Interviewer: The target is the tellurite resistance protein TerB from Reichenbachiella, possibly just one domain of it: MVKEQLKALAQLANSDGEIDERELRLIFRIGEAHGMDQTEVQKIIDHPGQLGNLKSLDEDDKFEFLYSIIQLMKIDDEIYNEEVLFCQQIAMKLGYGLGAVMEMYPHVHKNVVVREEKLRLKKKVREFLK

The starting design is an 87-residue minibinder: SEAEKEIREKLIFASILLEQLRGMTEREEKLDFAEELESHLKSVIAKAKKAAKESGEPEVYRSKAEKAEKILAKVEKILAELRAEMQ

Modelled complex:
Amino acid sequence: MVKEQLKALAQLANSDGEIDERELRLIFRIGEAHGMDQTEVQKIIDHPGQLGNLKSLDEDDKFEFLYSIIQLMKIDDEIYNEEVLFCQQIAMKLGYGLGAVMEMYPHVHKNVVVREEKLRLKKKVREFLK
Amino acid sequence: SEAEKEIREKLIFASILLEQLRGMTEREEKLDFAEELESHLKSVIAKAKKAAKESGEPEVYRSKAEKAEKILAKVEKILAELRAEMQ
Repeated sequence: MVKEQLKALAQLANSDGEIDERELRLIFRIGEAHGMDQTEVQKIIDHPGQLGNLKSLDEDDKFEFLYSIIQLMKIDDEIYNEEVLFCQQIAMKLGYGLGAVMEMYPHVHKNVVVREEKLRLKKKVREFLK
Repeated sequence: SEAEKEIREKLIFASILLEQLRGMTEREEKLDFAEELESHLKSVIAKAKKAAKESGEPEVYRSKAEKAEKILAKVEKILAELRAEMQ
């Protein structure tokens, strides 16, 4: 699951043909925070593949994917530009408007899923799905 | 509190997205982005003002509403410039 989401980030970062240094450092930092060794992360970066058609996912799968990505990126209490930009790009490819990530991010927790909170969040962000 | 943390994080997001907006070059995409950012800043301002009325620490939330209003003013200036250019 972590590898799948990190692969999606690498695919997004590589969408213009190159992953820049800041994106690369963020991808390695995320992998390390989730217990992946540098060899595993390097394999993902070397062969990212193509980002699939995220808009074709059903609503439940779109929400789960975005929730997972936001949770993956929450490694500490700091909010980084690259995190915000990646989350926004993925949300847009899923078909969400700008506000979805702004509404979700404060309520996604790095180490825990509170089921009732997650369900309420899903209902709340539905209005941003285009 | 959780309400204060939520508003603070949304303001950090809004600040980062404003810098992204300033760097955008495609007018139609920039307009769409700016309109969405404006909408969400108005929502944050409303939430902060409501929290100020309901909180034992109203000045904390008024300060956050002021920060959001400053960001919104910058977004609205960009919107006005874009709309003038596209007419």

How does it sit?

Designer: Its first helix lays Phe13, Ile16 and Leu17 on a largely hydrophobic target surface around Val84 and Met102. Its second helix covers the target's Leu98 and Gly99. All structures and outcomes here are computed predictions, not measurements.

Interviewer: Take glutamate in place of the binder's Lys50, which has no steady target contact. Does it at least match the reference, our best design so far?

Designer: It is predicted to match, so the starting design stays. Glutamate makes no steady contact either, which probably explains why reversing the charge matters little.

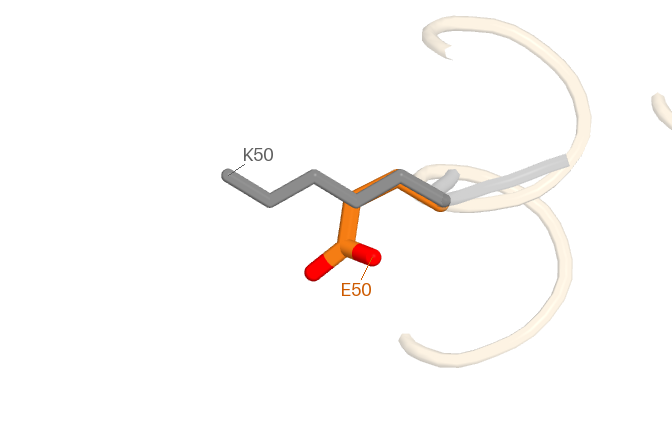
Glutamate in place of Lys50, with no target residue near enough to draw; close-ups show old side chains gray, new ones orange and target residues blue. Dashes in these pictures mark polar contacts in a single prediction; some don't hold up in repeat predictions, and the text doesn't count them.

Interviewer: Ile12 rests on the target's Ile79. Is valine there tighter or looser?

Designer: Neither, in predicted affinity, so Ile12 stays. Valine still reaches Ile79, suggesting that the extra carbon is dispensable.

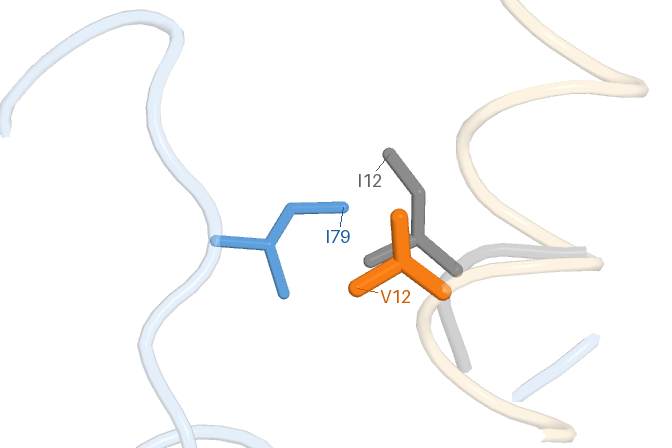
Valine in place of Ile12, beside target Ile79.

Interviewer: Ala14 only grazes the target's Met102. Does tryptophan there strengthen or weaken the grip?

Designer: It greatly weakens the predicted grip, and no reliable binding arrangement emerges. There may be no room for so large a ring.

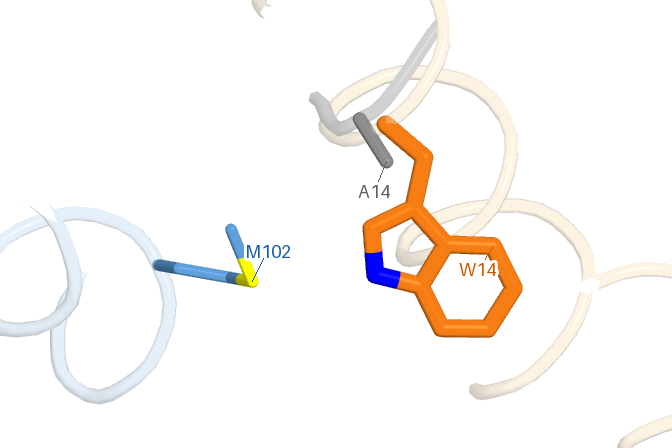
Tryptophan in place of Ala14, beside target Met102.

Interviewer: Phe13 touches the target's Ile79, Val84, Val101, Met102 and Tyr105. Does glycine there keep up with the reference?

Designer: It is predicted to fall far short, with its placement uncertain. Removing the ring probably empties a hydrophobic pocket, and glycine also tends to destabilize helices.

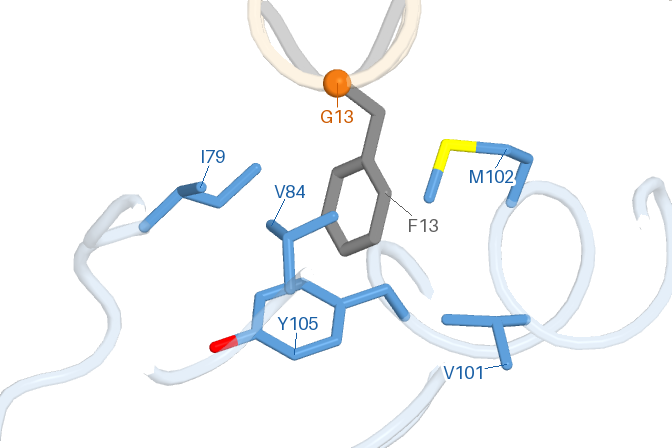
Glycine in place of Phe13, with target Ile79, Val84, Val101, Met102 and Tyr105.

Interviewer: Glu9 lies against the target's Ile79 and Pro106. Is serine there tighter or looser?

Designer: Looser, by prediction, and the complex has no dependable structure. Serine may be too short to cover those residues.

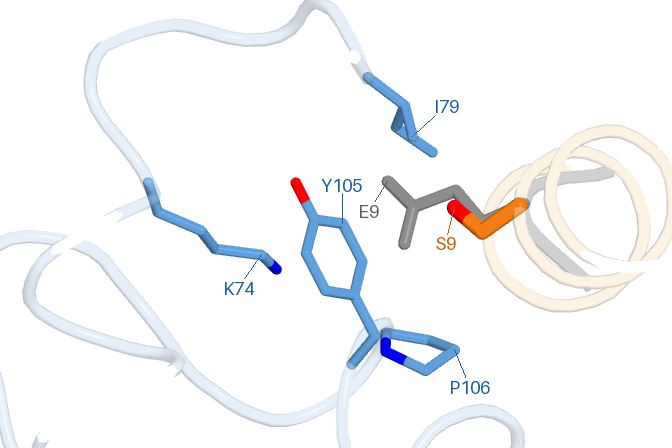
Serine in place of Glu9, with target Lys74, Ile79, Tyr105 and Pro106.

Interviewer: Gln20 leans on the target's Leu85. What does isoleucine there do to the grip?

Designer: It weakens the modelled grip and leaves the docking uncertain. A hydrophobic neighbor for leucine sounds reasonable, and the contacts don't explain the loss.

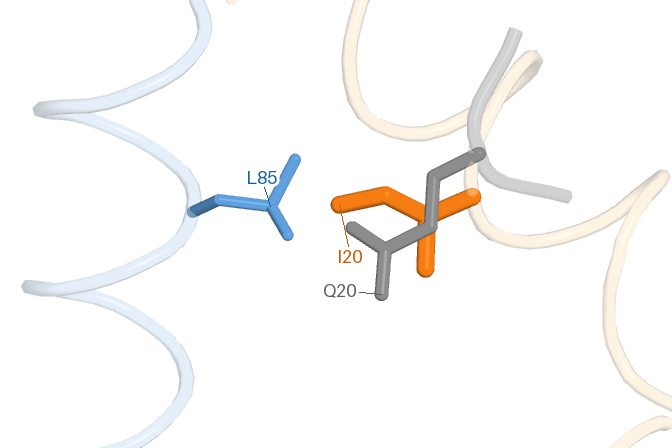
Isoleucine in place of Gln20, beside target Leu85.

Interviewer: Back to Glu9, against the target's Ile79 and Pro106. Does alanine there hold level with the reference?

Designer: It is predicted to fall short, without a trustworthy placement. Alanine suits helices, so its loss alongside serine's suggests that glutamate's length or charge matters.

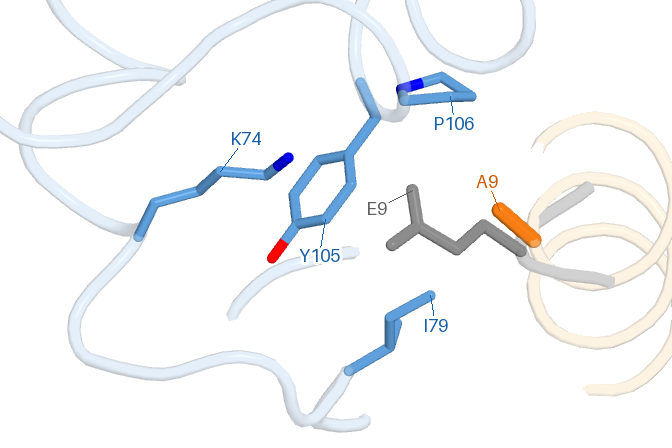
Alanine in place of Glu9, with target Lys74, Ile79, Tyr105 and Pro106.

Interviewer: Now serine in place of Phe13, leucine in place of Ala14 and tyrosine in place of Glu36. The first two sit by the target's Met102, while Glu36 hydrogen-bonds to its Leu98 backbone and forms a salt bridge with its Lys130. Tighter or looser?

Designer: Much looser, as computed, with no clear binding mode. Losing the Phe13 ring could suffice, but the three effects cannot be separated.

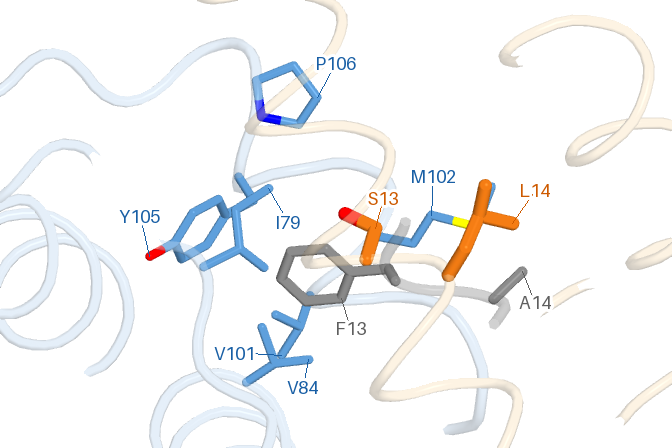
Serine in place of Phe13 and leucine in place of Ala14, with target residues including Val84 and Met102.

Interviewer: Consider arginine in place of Glu9, tryptophan in place of Phe13 and methionine in place of Phe33. The first two border the target's Ile79, and Phe33 touches its Leu98. How does the grip respond?

Designer: The predicted grip is far weaker, and the binder finds no convincing position. Charge reversal, crowding or lost aromatic packing could each contribute.

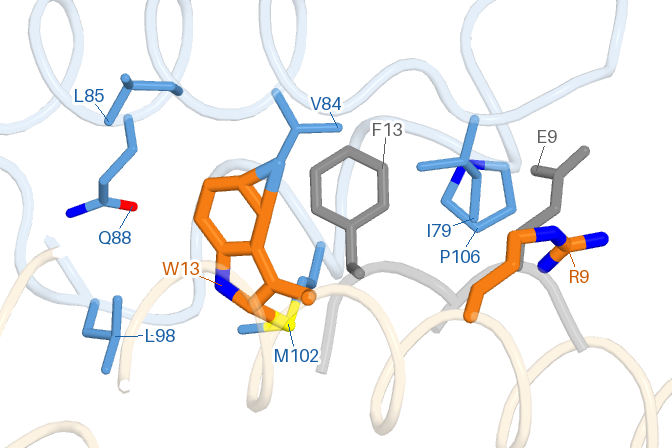
Tryptophan in place of Phe13 and arginine in place of Glu9, with target residues including Ile79, Met102 and Pro106.

Interviewer: Glu36 engages the target's Leu98 and Lys130. Is aspartate there at least as good?

Designer: It is predicted to be about equal, so Glu36 stays. Aspartate keeps the packing and salt bridge but loses the backbone hydrogen bond, which therefore seems nonessential.

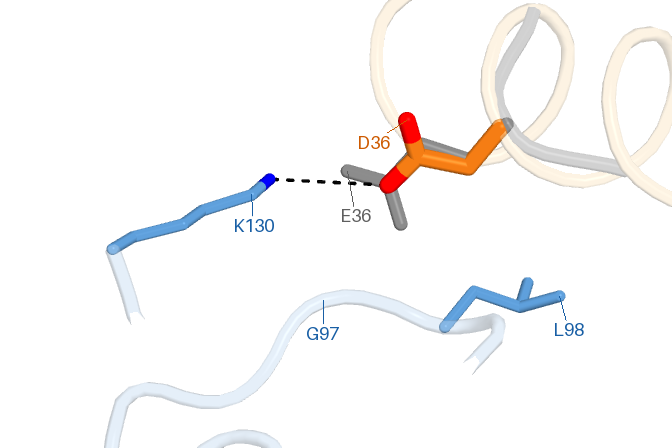
Aspartate in place of Glu36, with target Gly97, Leu98 and Lys130.

Interviewer: Next, isoleucine in place of Ala14, beside the target's Met102, and glutamine in place of both Glu36 and His40. Glu36 holds the target's Leu98 and Lys130; His40 hydrogen-bonds to its Gly99 backbone and touches its Met102 and Phe128. Tighter or looser?

Designer: Much tighter in the prediction, and this becomes the reference. Ile14 packs against Met102, which the binder's Leu17 stops touching. Gln36 keeps the backbone hydrogen bond without the salt bridge, and Gln40 keeps histidine's packing without its hydrogen bond. These contacts don't explain the gain or single out one substitution.

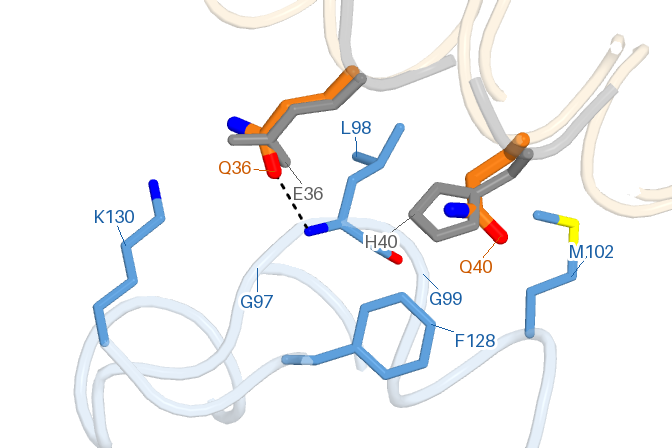
Glutamine in place of His40 and Glu36, with target residues including Leu98, Gly99, Phe128 and Lys130.

Interviewer: What about aspartate in place of Glu9, asparagine in place of Gln20 and methionine in place of Gln36? The outgoing residues touch the target's Ile79, Leu85 and Leu98, respectively. Stronger or weaker?

Designer: Far weaker, computationally. Asp9 trades the target's Pro106 for Tyr105, and Asn20 still reaches Leu85. Met36 spreads onto Gly99 and Met102 but loses the hydrogen bond. No single substitution can be blamed.

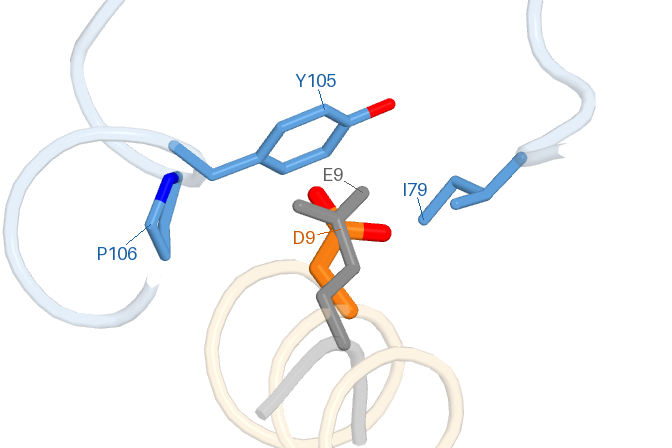
Aspartate in place of Glu9, with target Ile79, Tyr105 and Pro106.

Interviewer: Lys10 touches the target's Met102 and forms a salt bridge with its Glu103. Does leucine there meet the reference?

Designer: It is predicted to match, and Lys10 stays. Leucine packs against Met102 and Pro106, perhaps offsetting the lost charge pair.

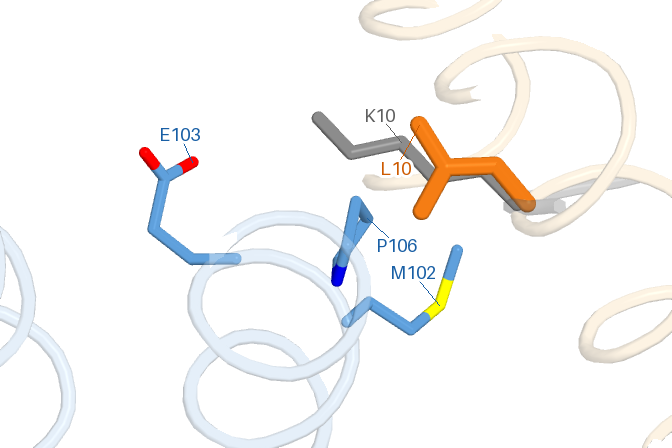
Leucine in place of Lys10, with target Met102, Glu103 and Pro106.

Interviewer: Met86, in the binder's third helix, makes no lasting target contact. Is alanine there tighter or looser?

Designer: Neither; modelled affinity is about the same, so Met86 remains. Alanine likewise stays off the target, the likely reason.

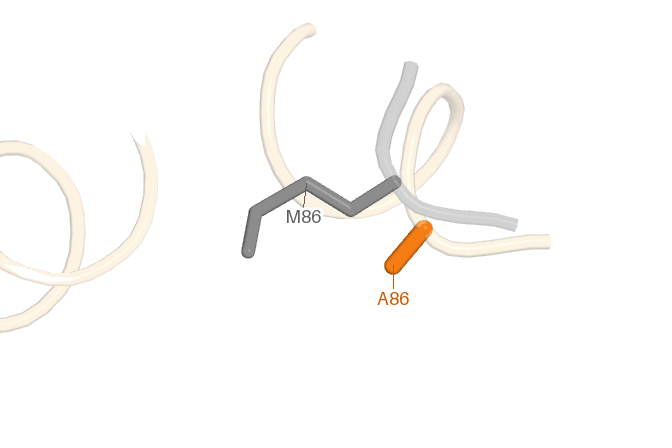
Alanine in place of Met86, with no target residue near enough to draw.

Interviewer: Gln36 packs against the target's Leu98 and hydrogen-bonds to its backbone. How does tryptophan there affect the grip?

Designer: It sharply weakens the predicted grip. The ring adds contacts with Gly99 and Met102, but the hydrogen bond disappears and the binder's Leu17 loses Leu98. Since aspartate did without that bond, bulk disturbing the neighboring packing seems the likelier cause.

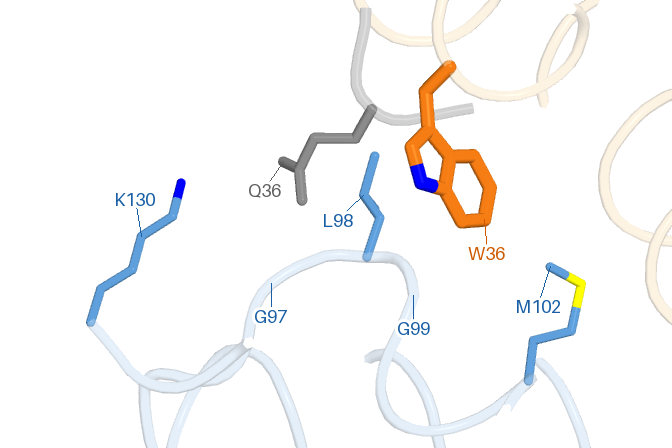
Tryptophan in place of Gln36, with target Gly97, Leu98, Gly99, Met102 and Lys130.

Interviewer: Ile14 presses on the target's Met102. Does returning it to alanine at least equal the reference?

Designer: It is predicted to surpass it, and becomes the new reference. Alanine hardly reaches Met102, but the binder's Leu17 regains that contact and Gln40 picks up Leu98, so a small residue may let the helices settle. Only the two glutamines now differ from the start, so the earlier gain belongs to that pair, in unknown shares.

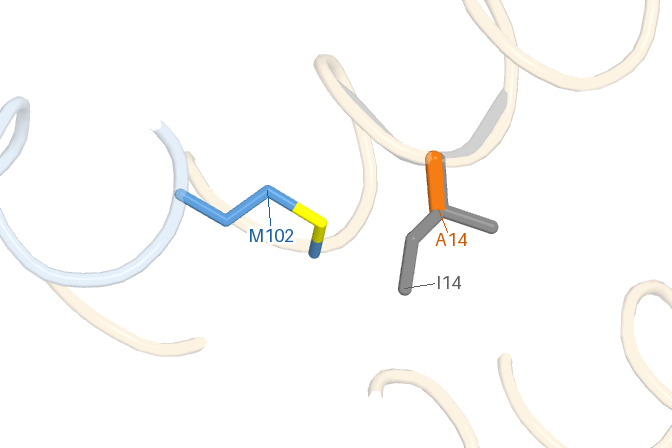
Alanine in place of Ile14, beside target Met102.

Interviewer: Leu17 touches the target's Val84, Gln88, Leu98 and Met102. Is phenylalanine there tighter or looser?

Designer: Tighter, as modelled, and it is carried forward. The ring keeps those partners and adds Leu85, probably filling the hydrophobic patch more fully. The binder's Ile16 also reaches Leu85, while Glu9 gains Tyr105 and loses Ile79, and Gln40 leaves Phe128.

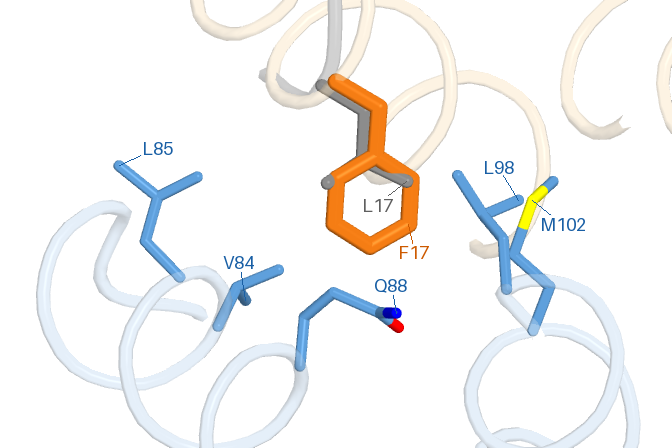
Phenylalanine in place of Leu17, with target Val84, Leu85, Gln88, Leu98 and Met102.

Interviewer: Which design is best overall?

Designer: That last variant, with Phe17, Gln36 and Gln40. Its interface is confidently modelled, and it is predicted to bind far better than the start: SEAEKEIREKLIFASIFLEQLRGMTEREEKLDFAEQLESQLKSVIAKAKKAAKESGEPEVYRSKAEKAEKILAKVEKILAELRAEMQ

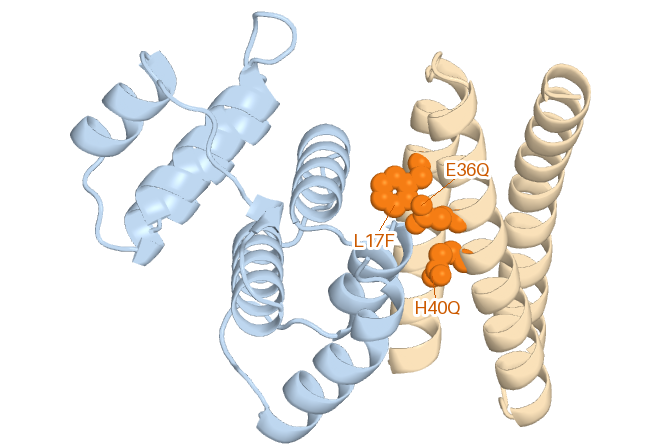
The final complex, with the target pale blue, the binder pale orange and side chains that differ from the start as orange spheres.

Interviewer: What does this target want from a binder?

Designer: The predictions favor phenylalanines at binder positions 13 and 17, covering the hydrophobic surface around the target's Val84, Leu98 and Met102, with a small alanine at 14. They favor glutamines together at 36 and 40, over the target's Leu98 and Gly99, and keeping the long, polar Glu9 and Gln20. Binder positions 10 and 12 tolerate the modest swaps tried, as do 50 and 86 off the interface. They disfavor stripping the ring from 13, short side chains at 9, isoleucine at 20, and tryptophan at 14 or 36.